Mutating a nanobody against a Nocardia phosphopantetheine-binding protein

The target is a phosphopantetheine-binding protein from Nocardia, and the sequence used may represent one domain of it. The binder is a nanobody of 113 residues. All structures and effects on binding described here come from computational prediction, not from measurement.

Target sequence: MSTDDPRDELAEAVIAVWADLLDRPAVDMSDDFFRAGGNSLLAARLIQQLQAAFDIRLKLIDFFDEPTPLALCELVRSALERQLDAMSDDELMALLEQETW

Starting nanobody: QVQLQESGGGLVQPGGSLRLSCAASGTSFSIGKIGWYRQAPGKERELVASINYLGRKTYAESVEGRFTISRDNVKNTLYLQMNSLKPEDTAMYYCRDYLGQSWGQGTQVTVSS

This is the structural model for those sequences.
């Protein structure tokens, strides 16, 4: 498993939060959150934790539409892309010059 | 599971400086938001500074311009450089990894003449 791909790291992080909430060590990207033991409260907690951890906004209803790790990763990725797209050129250049990535 | 240990606190005069460190062990810091909180006696814990997934830094208004957050990915350590310290900066300072849902034990900073 390569740890050099930023896409892999994001998915690994999302999967880790999912697995911890459901107390399950193995996660398939097509697993269904509710079939895997989840419920509405745990789904809200999952979304809340990801929002805080990544400084993003997610809609719970979007997760309910396709409650899989694959779809959730795409929701998180899309939210991060929107945040990047909203940055000014000066702010983006400042972030790219930092050694915090 | 990440374990966090803060250090670098102490007693310092107003106008002085301190550098806090937070070492992550067990695993590395997560890729998510990491940051510093503080709690003064009788007050609620408040955010001081954070670095998010995109590298964006956020500071509480009361410390902006005086404090600088940074990280060293090789040493797996988060820093808080605190300059121009004031008595109101006196607090227990905590490190947090949001994805890891971890807090450190805290390090005391006391600013007193």
């Amino acid at each position: 498993m390569s740890t050099d791909d930023p896409r892999d790291e994001l998915a690994e992080a999302v999967i880790a939060v999912w697995a911890d909430l459901l107390d399950r060590p193995a996660v398939d990207m097509s697993d269904d959150f509710f079939r895997a033991g989840g419920n509405s409260l745990l789904a809200a907690r999952l979304i809340q934790q990801l929002q805080a951890a990544f400084d993003i906004r997610l809609k719970l209803i979007d997760f309910f539409d396709e409650p899989t790790p694959l779809a959730l990763c795409e929701l998180v990725r899309s939210a991060l892309e929107r945040q990047l797209d909203a940055m000014s050129d000066d702010e983006l250049m400042a972030l790219l010059e930092q050694e915090t990535w | 599971q990440v374990q966090l240990q803060e250090s670098g606190g102490g007693l310092v005069q107003p106008g002085g400086s301190l550098r806090l460190s937070c070492a992550a062990s067990g695993t590395s810091f997560s890729i998510g938001k990491i940051g510093w909180y503080r709690q003064a006696p009788g007050k609620e814990r408040e955010l001081v500074a954070s670095i998010n997934y995109l590298g964006r830094k956020t500071y509480a208004e009361s410390v902006e311009g005086r404090f600088t957050i940074s990280r060293d990915n090789v040493k797996n350590t988060l820093y808080l450089q605190m300059n121009s310290l004031k008595p109101e900066d006196t607090a227990m300072y905590y490190c947090r990894d949001y994805l890891g849902q971890s807090w450190g034990q805290g390090t005391q900073v006391t600013v007193s003449s």

Numbering is sequential along each chain and follows no antibody scheme. The site is a largely helical surface combining a nonpolar patch around target A13, A53 and F54, a loop bearing D55, and a stretch running from L80 towards the C terminus. The starting nanobody meets the patch with I31 of CDR1 and Y98 and L99 of CDR3, pairs K33 with target D55, and lays CDR2 along the C-terminal stretch.

Each variant is built on, and compared with, the best design so far, called the incumbent. All mutations are in the binder.

1. I31K/L54M sharply decreases predicted affinity. In the incumbent, I31 of CDR1 rests on target E9, L10, A13 and F54, and L54 of CDR2 on target Q83, L84 and M87. Lysine brings charge to a mostly nonpolar contact and methionine is more flexible than leucine, but the variant cannot be placed reliably, so the cause is uncertain.

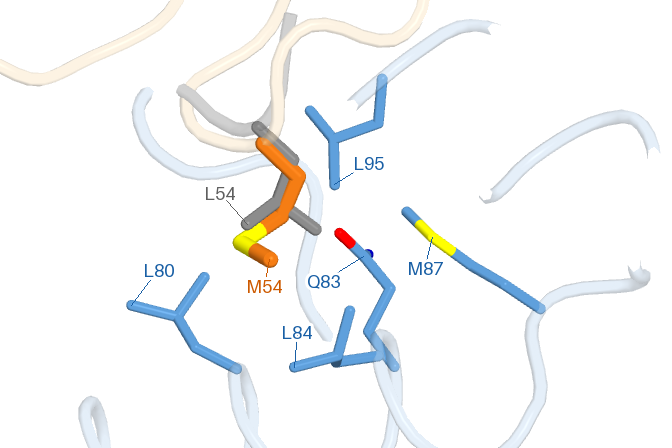
L54M beside target L80, Q83, L84, M87 and L95, with the old side chain gray, the new one orange and target residues blue. These views use one predicted model apiece and draw its polar contacts as dashes; a bond that most other predictions lack is treated as absent in the text.

2. With G32A/K57L/Q101E, predicted affinity decreases. A32 in CDR1 sits more closely against target A53 than glycine did, while L57 in CDR2 replaces a hydrogen bond to target Q98 with packing. E101 in CDR3 hydrogen-bonds to target Q49 but approaches the like-charged D20. Binder L99 gains target A13 and loses A53 and F54, a shift that may contribute to the decline.

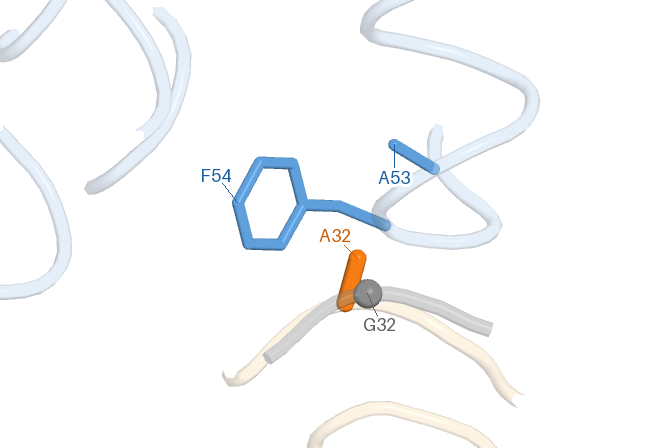
G32A beside target A53 and F54.

3. I31V/Y53R/R56K also decreases predicted affinity. The shorter V31 keeps target E9 and F54 but loses L10 and A13. In CDR2, R53 retains tyrosine's contacts with target F54 and L80, whereas K56 gives up M87 and a salt bridge to E91, lying against L95 instead. Binder L99 gains target A13 and V17, apparently too little to offset these losses and others in CDR2.

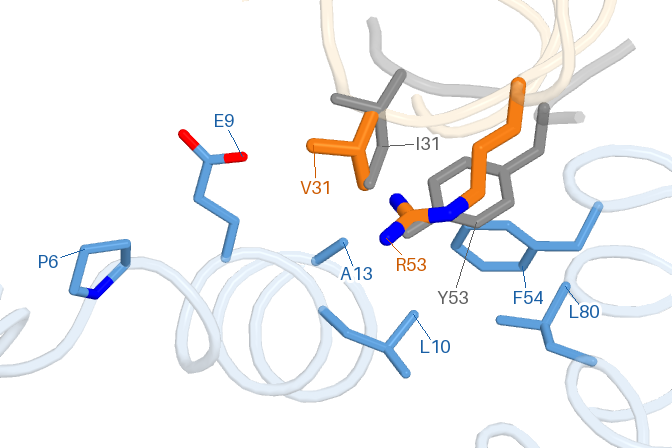
I31V and Y53R with target P6, E9, L10, A13, F54 and L80.

4. For I31T/Y53F/Y98F, the decrease in predicted affinity is large. Threonine makes position 31 smaller and more polar, and both tyrosines lose their hydroxyls, including Y98, which lay over target A52 and A53. No dependable binding mode emerges to show which change matters.

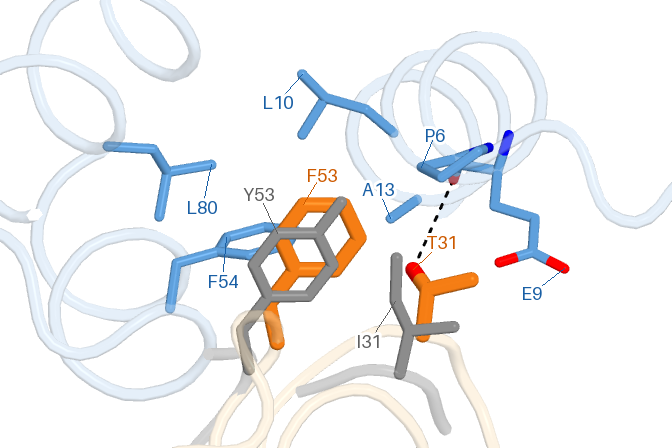
I31T and Y53F with target P6, E9, L10, A13, F54 and L80.

5. I31L/K33S/Y98L markedly decreases predicted affinity. K33 of CDR1 formed a salt bridge with target D55 and a backbone hydrogen bond with target A53. Serine could keep the backbone bond but not the charge pair, while the leucines reshape two nonpolar contacts. These explanations are tentative, since the modelled complex is unreliable.

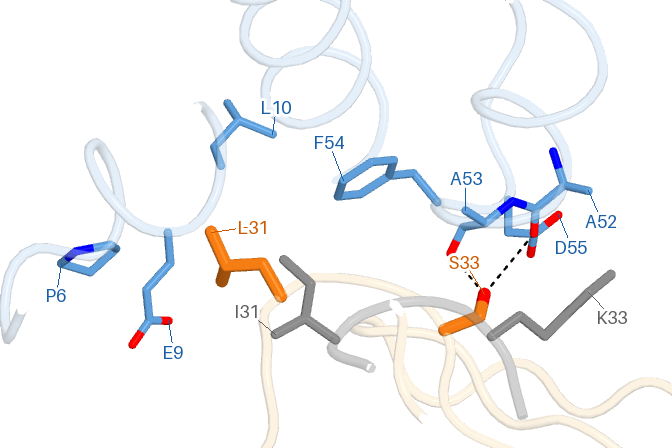
K33S and I31L with target P6, E9, L10, A52, A53, F54 and D55.

6. Predicted affinity decreases steeply with I51S/Y98M/L99F. I51 of CDR2 only grazed target T100, so serine may matter more to the nanobody's own packing. In CDR3, methionine removes the ring over target A52 and A53, and phenylalanine adds bulk where L99 met A53 and F54. The variant's position on the target is unresolved.

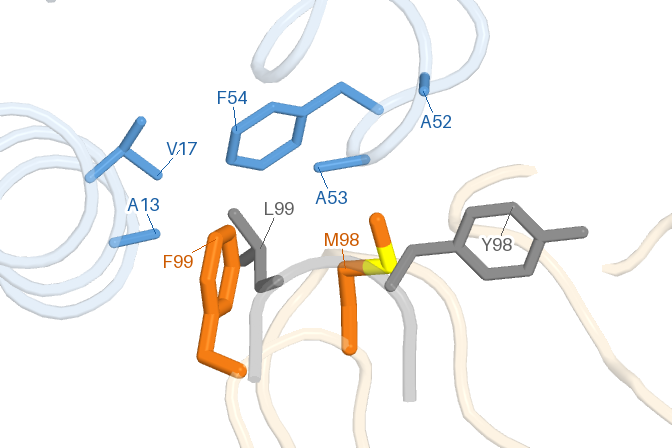
L99F and Y98M with target A13, V17, A52, A53 and F54.

7. I31N/K33Y/L99V brings a large decrease in predicted affinity. Asparagine puts an amide on the nonpolar patch, tyrosine removes the charge facing target D55, and valine shortens the side chain that reached target A53 and F54. Any of these could be costly, and no trustworthy complex is available to distinguish them.

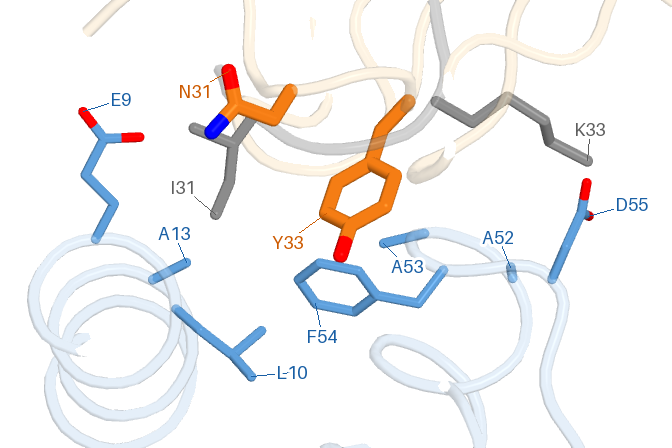
K33Y and I31N, laid onto the earlier design's pose, with target E9, L10, A13, A52, A53, F54 and D55.

8. Under Y53L/K57Y, predicted affinity decreases greatly. Leucine may be too short to cover target F54 and L80 as tyrosine did, and a ring replaces the lysine that hydrogen-bonded to target Q98. The new contacts are unknown because the placement is uncertain.

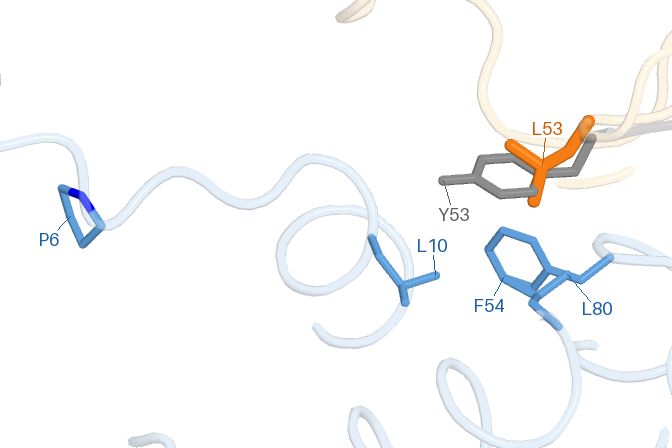
Y53L beside target P6, L10, F54 and L80.

9. With Y53R/G100T/Q101E, predicted affinity increases, and the variant becomes the incumbent. R53 keeps target F54 but leaves L80. In CDR3, T100 brushes target Q49 and E101 settles against it, while the unchanged L99 gains target A13, V17 and a backbone hydrogen bond to Q49. Better seating of CDR3 plausibly outweighs several contacts lost by CDR2. Y53R and Q101E each appeared in a poorer variant earlier, so the benefit may depend on the combination or on G100T, which is not tested alone.

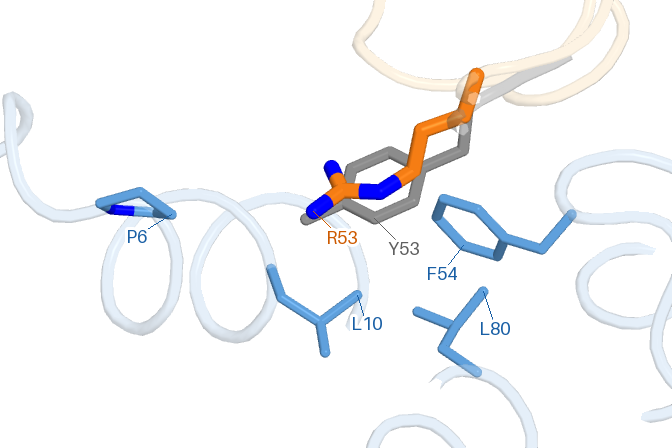
Y53R beside target P6, L10, F54 and L80.

10. S28R/K57L increases predicted affinity, and both mutations are carried forward. R28 in CDR1 makes a glancing contact with target E9, where serine had no consistent partner, and its charge may suit that acidic residue. L57 only skims target Q98, as lysine did by this stage, and binder L54 regains target M87. These small changes do not fully explain the gain. In this new incumbent, binder E101 also forms a salt bridge with target R45.

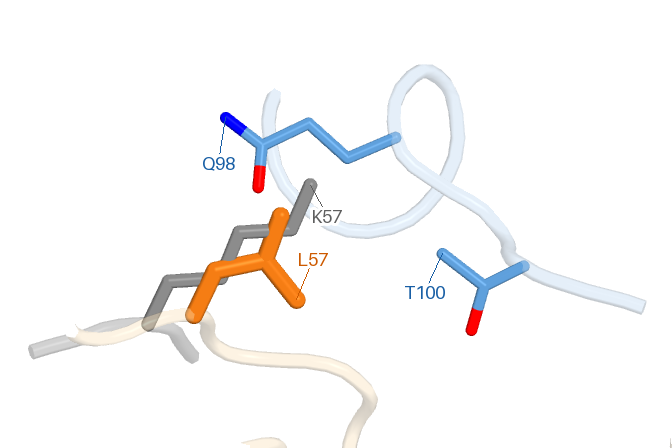
K57L beside target Q98 and T100.

11. I34M/R53Y/E101Q decreases predicted affinity substantially. Position 34 in CDR1 stays out of steady contact with the target. Y53 recovers target L80 and CDR2 gains other contacts, but neutral Q101 loses the salt bridge to target R45 while remaining on Q49. Binder Y98 also leaves target A53, and L99 leaves F54, suggesting that gains in CDR2 do not compensate for a looser CDR3.

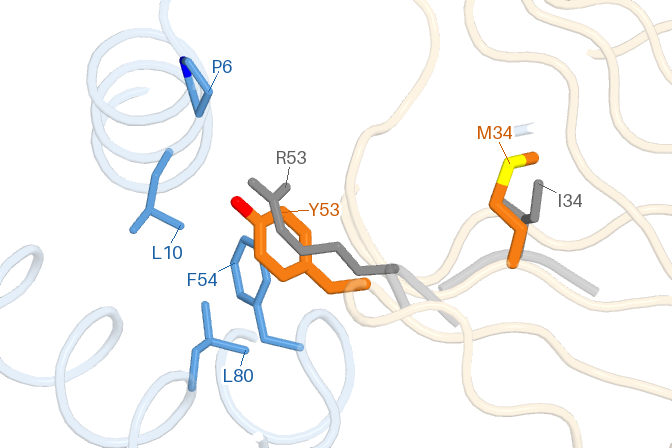
R53Y and I34M, shown with target P6, L10, F54 and L80.

12. A large decrease in predicted affinity follows I31R/L54I. R31 makes a new salt bridge with target E12 and keeps E9 and A13, but loses target F54, as does binder L99. I54, branched nearer the backbone than leucine, holds target L84 and M87 but not Q83. The added charge pair seems a poor exchange for this packing.

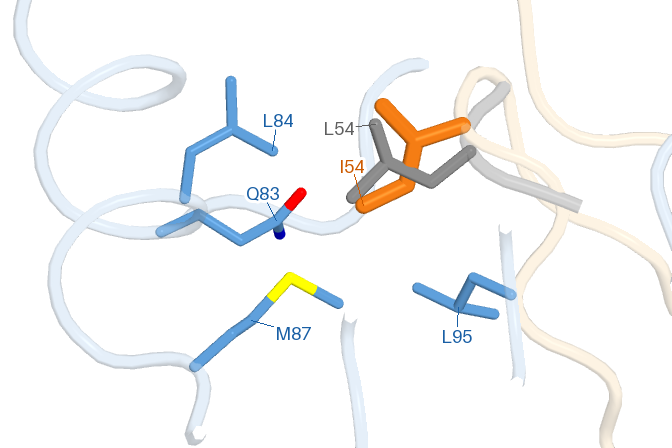
L54I beside target Q83, L84, M87 and L95.

13. K33R/L54Y/L57W strongly decreases predicted affinity. R33 preserves the salt bridge to target D55 and the backbone bond to A53. Y54 keeps leucine's partners and adds target L95 and a hydrogen bond to the L80 backbone, while W57 lies against target Q98. The contacts do not account for the decline, although three larger side chains may be hard to accommodate.

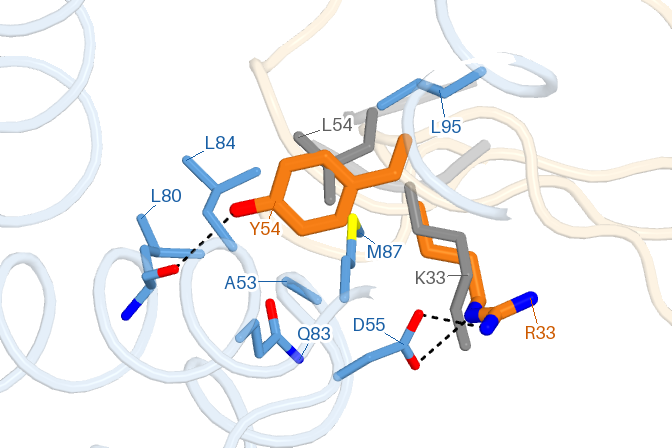
L54Y and K33R with target A53, D55, L80, Q83, L84, M87 and L95.

14. With N52D/E101Q, predicted affinity decreases sharply. N52 of CDR2 hydrogen-bonded to target D55, whereas aspartate sets one negative charge beside another. Q101 again loses the salt bridge to target R45, and binder R56 loses its own to target E91 while gaining M87. Poorer charge matching is a likely cause, though the two mutations cannot be separated.

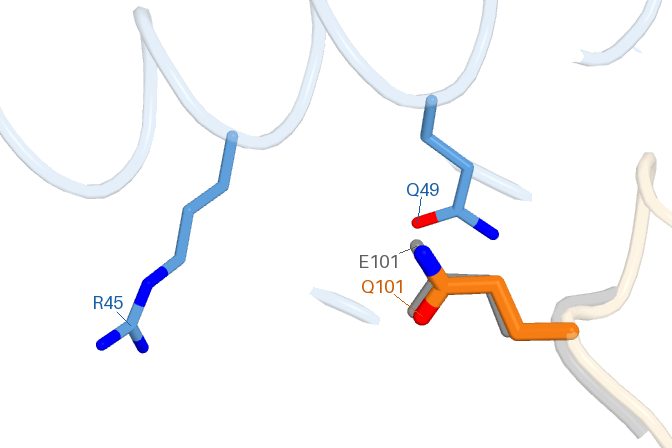
E101Q beside target R45 and Q49.

15. I31V/G32E/Y98M produces a pronounced decrease in predicted affinity. Valine trims the side chain on target E9, A13 and F54, glutamate adds bulk and charge where glycine lay next to target A53 and F54, and methionine replaces the ring over A52 and A53. Crowding at position 32 is plausible, but the prediction settles on no reliable complex.

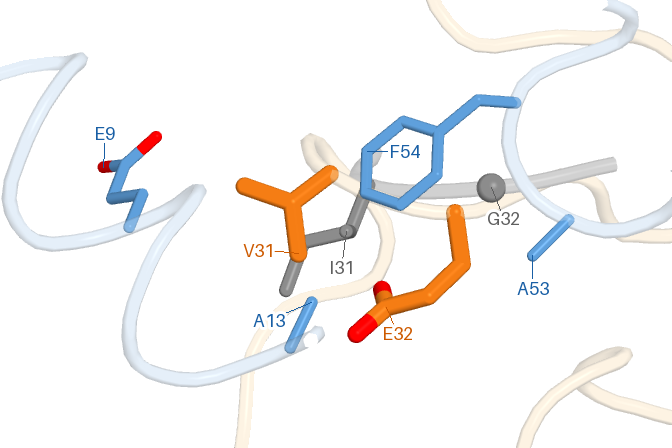
I31V and G32E with target E9, A13, A53 and F54.

16. For I51R/R53N/L99E, predicted affinity decreases heavily. Position 51 had no lasting target contact, and asparagine shortens the side chain on target F54. Glutamate puts a charge where L99 nestled among target A13, V17, A53 and F54, and burying it there would be costly. This remains an inference, as the binding mode is doubtful.

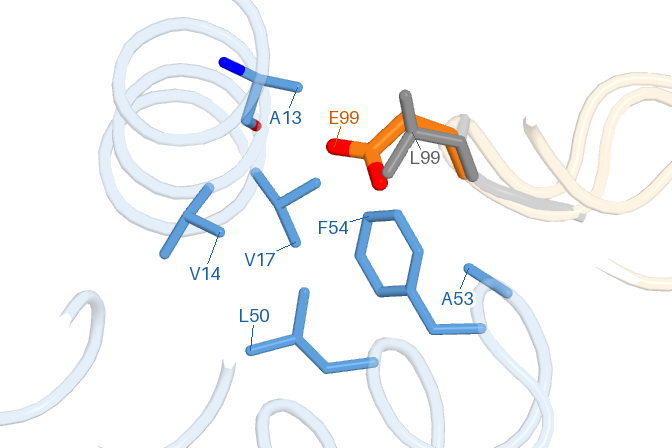
L99E, laid onto the earlier design's pose, with target A13, V14, V17, L50, A53 and F54.

17. Y98F/L99M causes a large decrease in predicted affinity. F98 keeps target A52 but loses A53, M99 reproduces all of leucine's contacts, and binder L54 slips off target M87. So little changes that the size of the effect is unexplained, though the tyrosine hydroxyl or leucine's branched shape may matter.

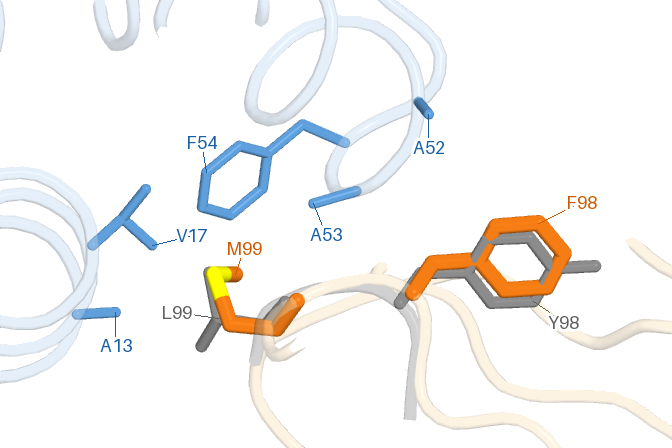
L99M and Y98F with target A13, V17, A52, A53 and F54.

18. Predicted affinity decreases considerably with L54R/L99M. Arginine brings charge to the largely nonpolar contact with target Q83, L84 and M87, and methionine again replaces leucine on the patch. This time no credible placement is found, which may implicate R54, although L99M is never tested alone.

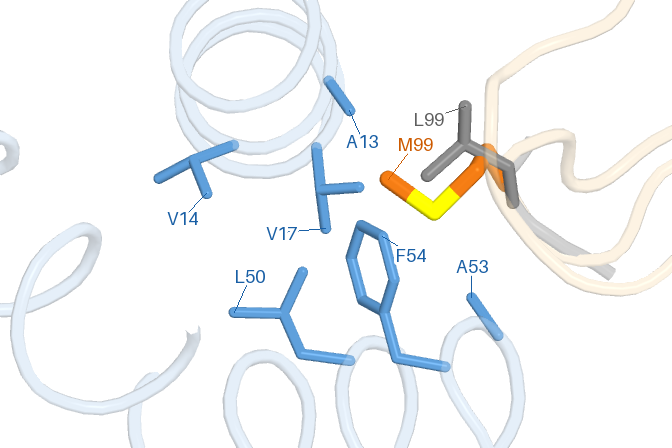
L99M beside target A13, V14, V17, L50, A53 and F54.

19. I31R/E101T results in a steep decrease in predicted affinity. Arginine replaces the isoleucine on target E9, A13 and F54, and threonine cannot form glutamate's salt bridge with target R45. Both ends of the patch are probably disturbed, but the complex is too uncertain to confirm it.

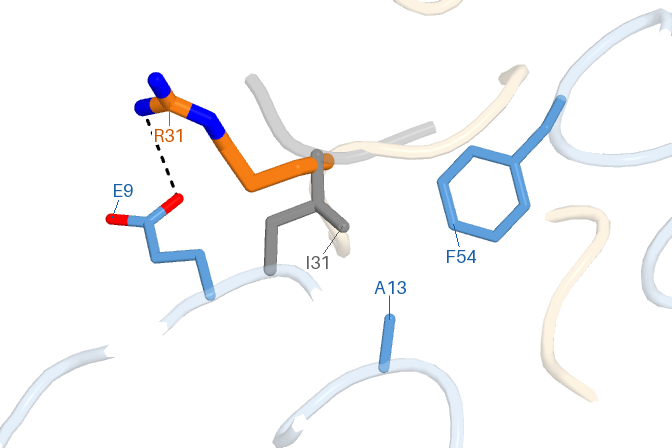
I31R beside target E9, A13 and F54.

The best design overall is variant 10, which carries S28R/Y53R/K57L/G100T/Q101E. Its predicted affinity is far higher than that of the starting nanobody, and its interface is modelled with confidence.

Final nanobody: QVQLQESGGGLVQPGGSLRLSCAASGTRFSIGKIGWYRQAPGKERELVASINRLGRLTYAESVEGRFTISRDNVKNTLYLQMNSLKPEDTAMYYCRDYLTESWGQGTQVTVSS

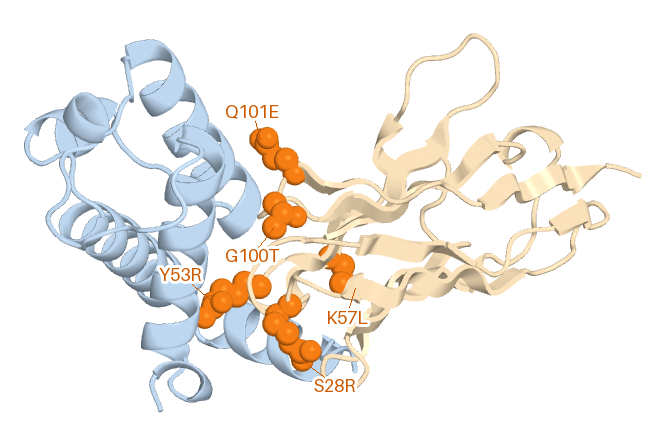
The whole final complex, with the target pale blue, the binder pale orange and side chains that differ from the start as orange spheres.

The predictions favor a binder that covers the target's nonpolar patch with closely fitted side chains: isoleucine at 31 on target E9, A13 and F54, tyrosine at 98 over A52 and A53, and leucine at 99 among A13, V17, A53 and F54, with its backbone bonded to Q49. Arginine at binder position 53 also lies on target F54, and leucine at 54 holds a second surface formed by target Q83, L84 and M87. Around these contacts, the predictions favor complementary polar groups: binder K33 and N52 facing target D55, R56 facing E91, and E101 facing R45.

Because every variant combines mutations, these preferences are inferred rather than isolated. On that evidence, the changes to avoid are charged or polar residues at binder positions 31 and 99, anything larger than glycine at 32, an acid at 52, and loss of the charges at 33 and 101. Even conservative replacements at 31, 54, 98 and 99 occur only in variants with lower predicted affinity, and added contacts from bulkier side chains are no assurance of a gain.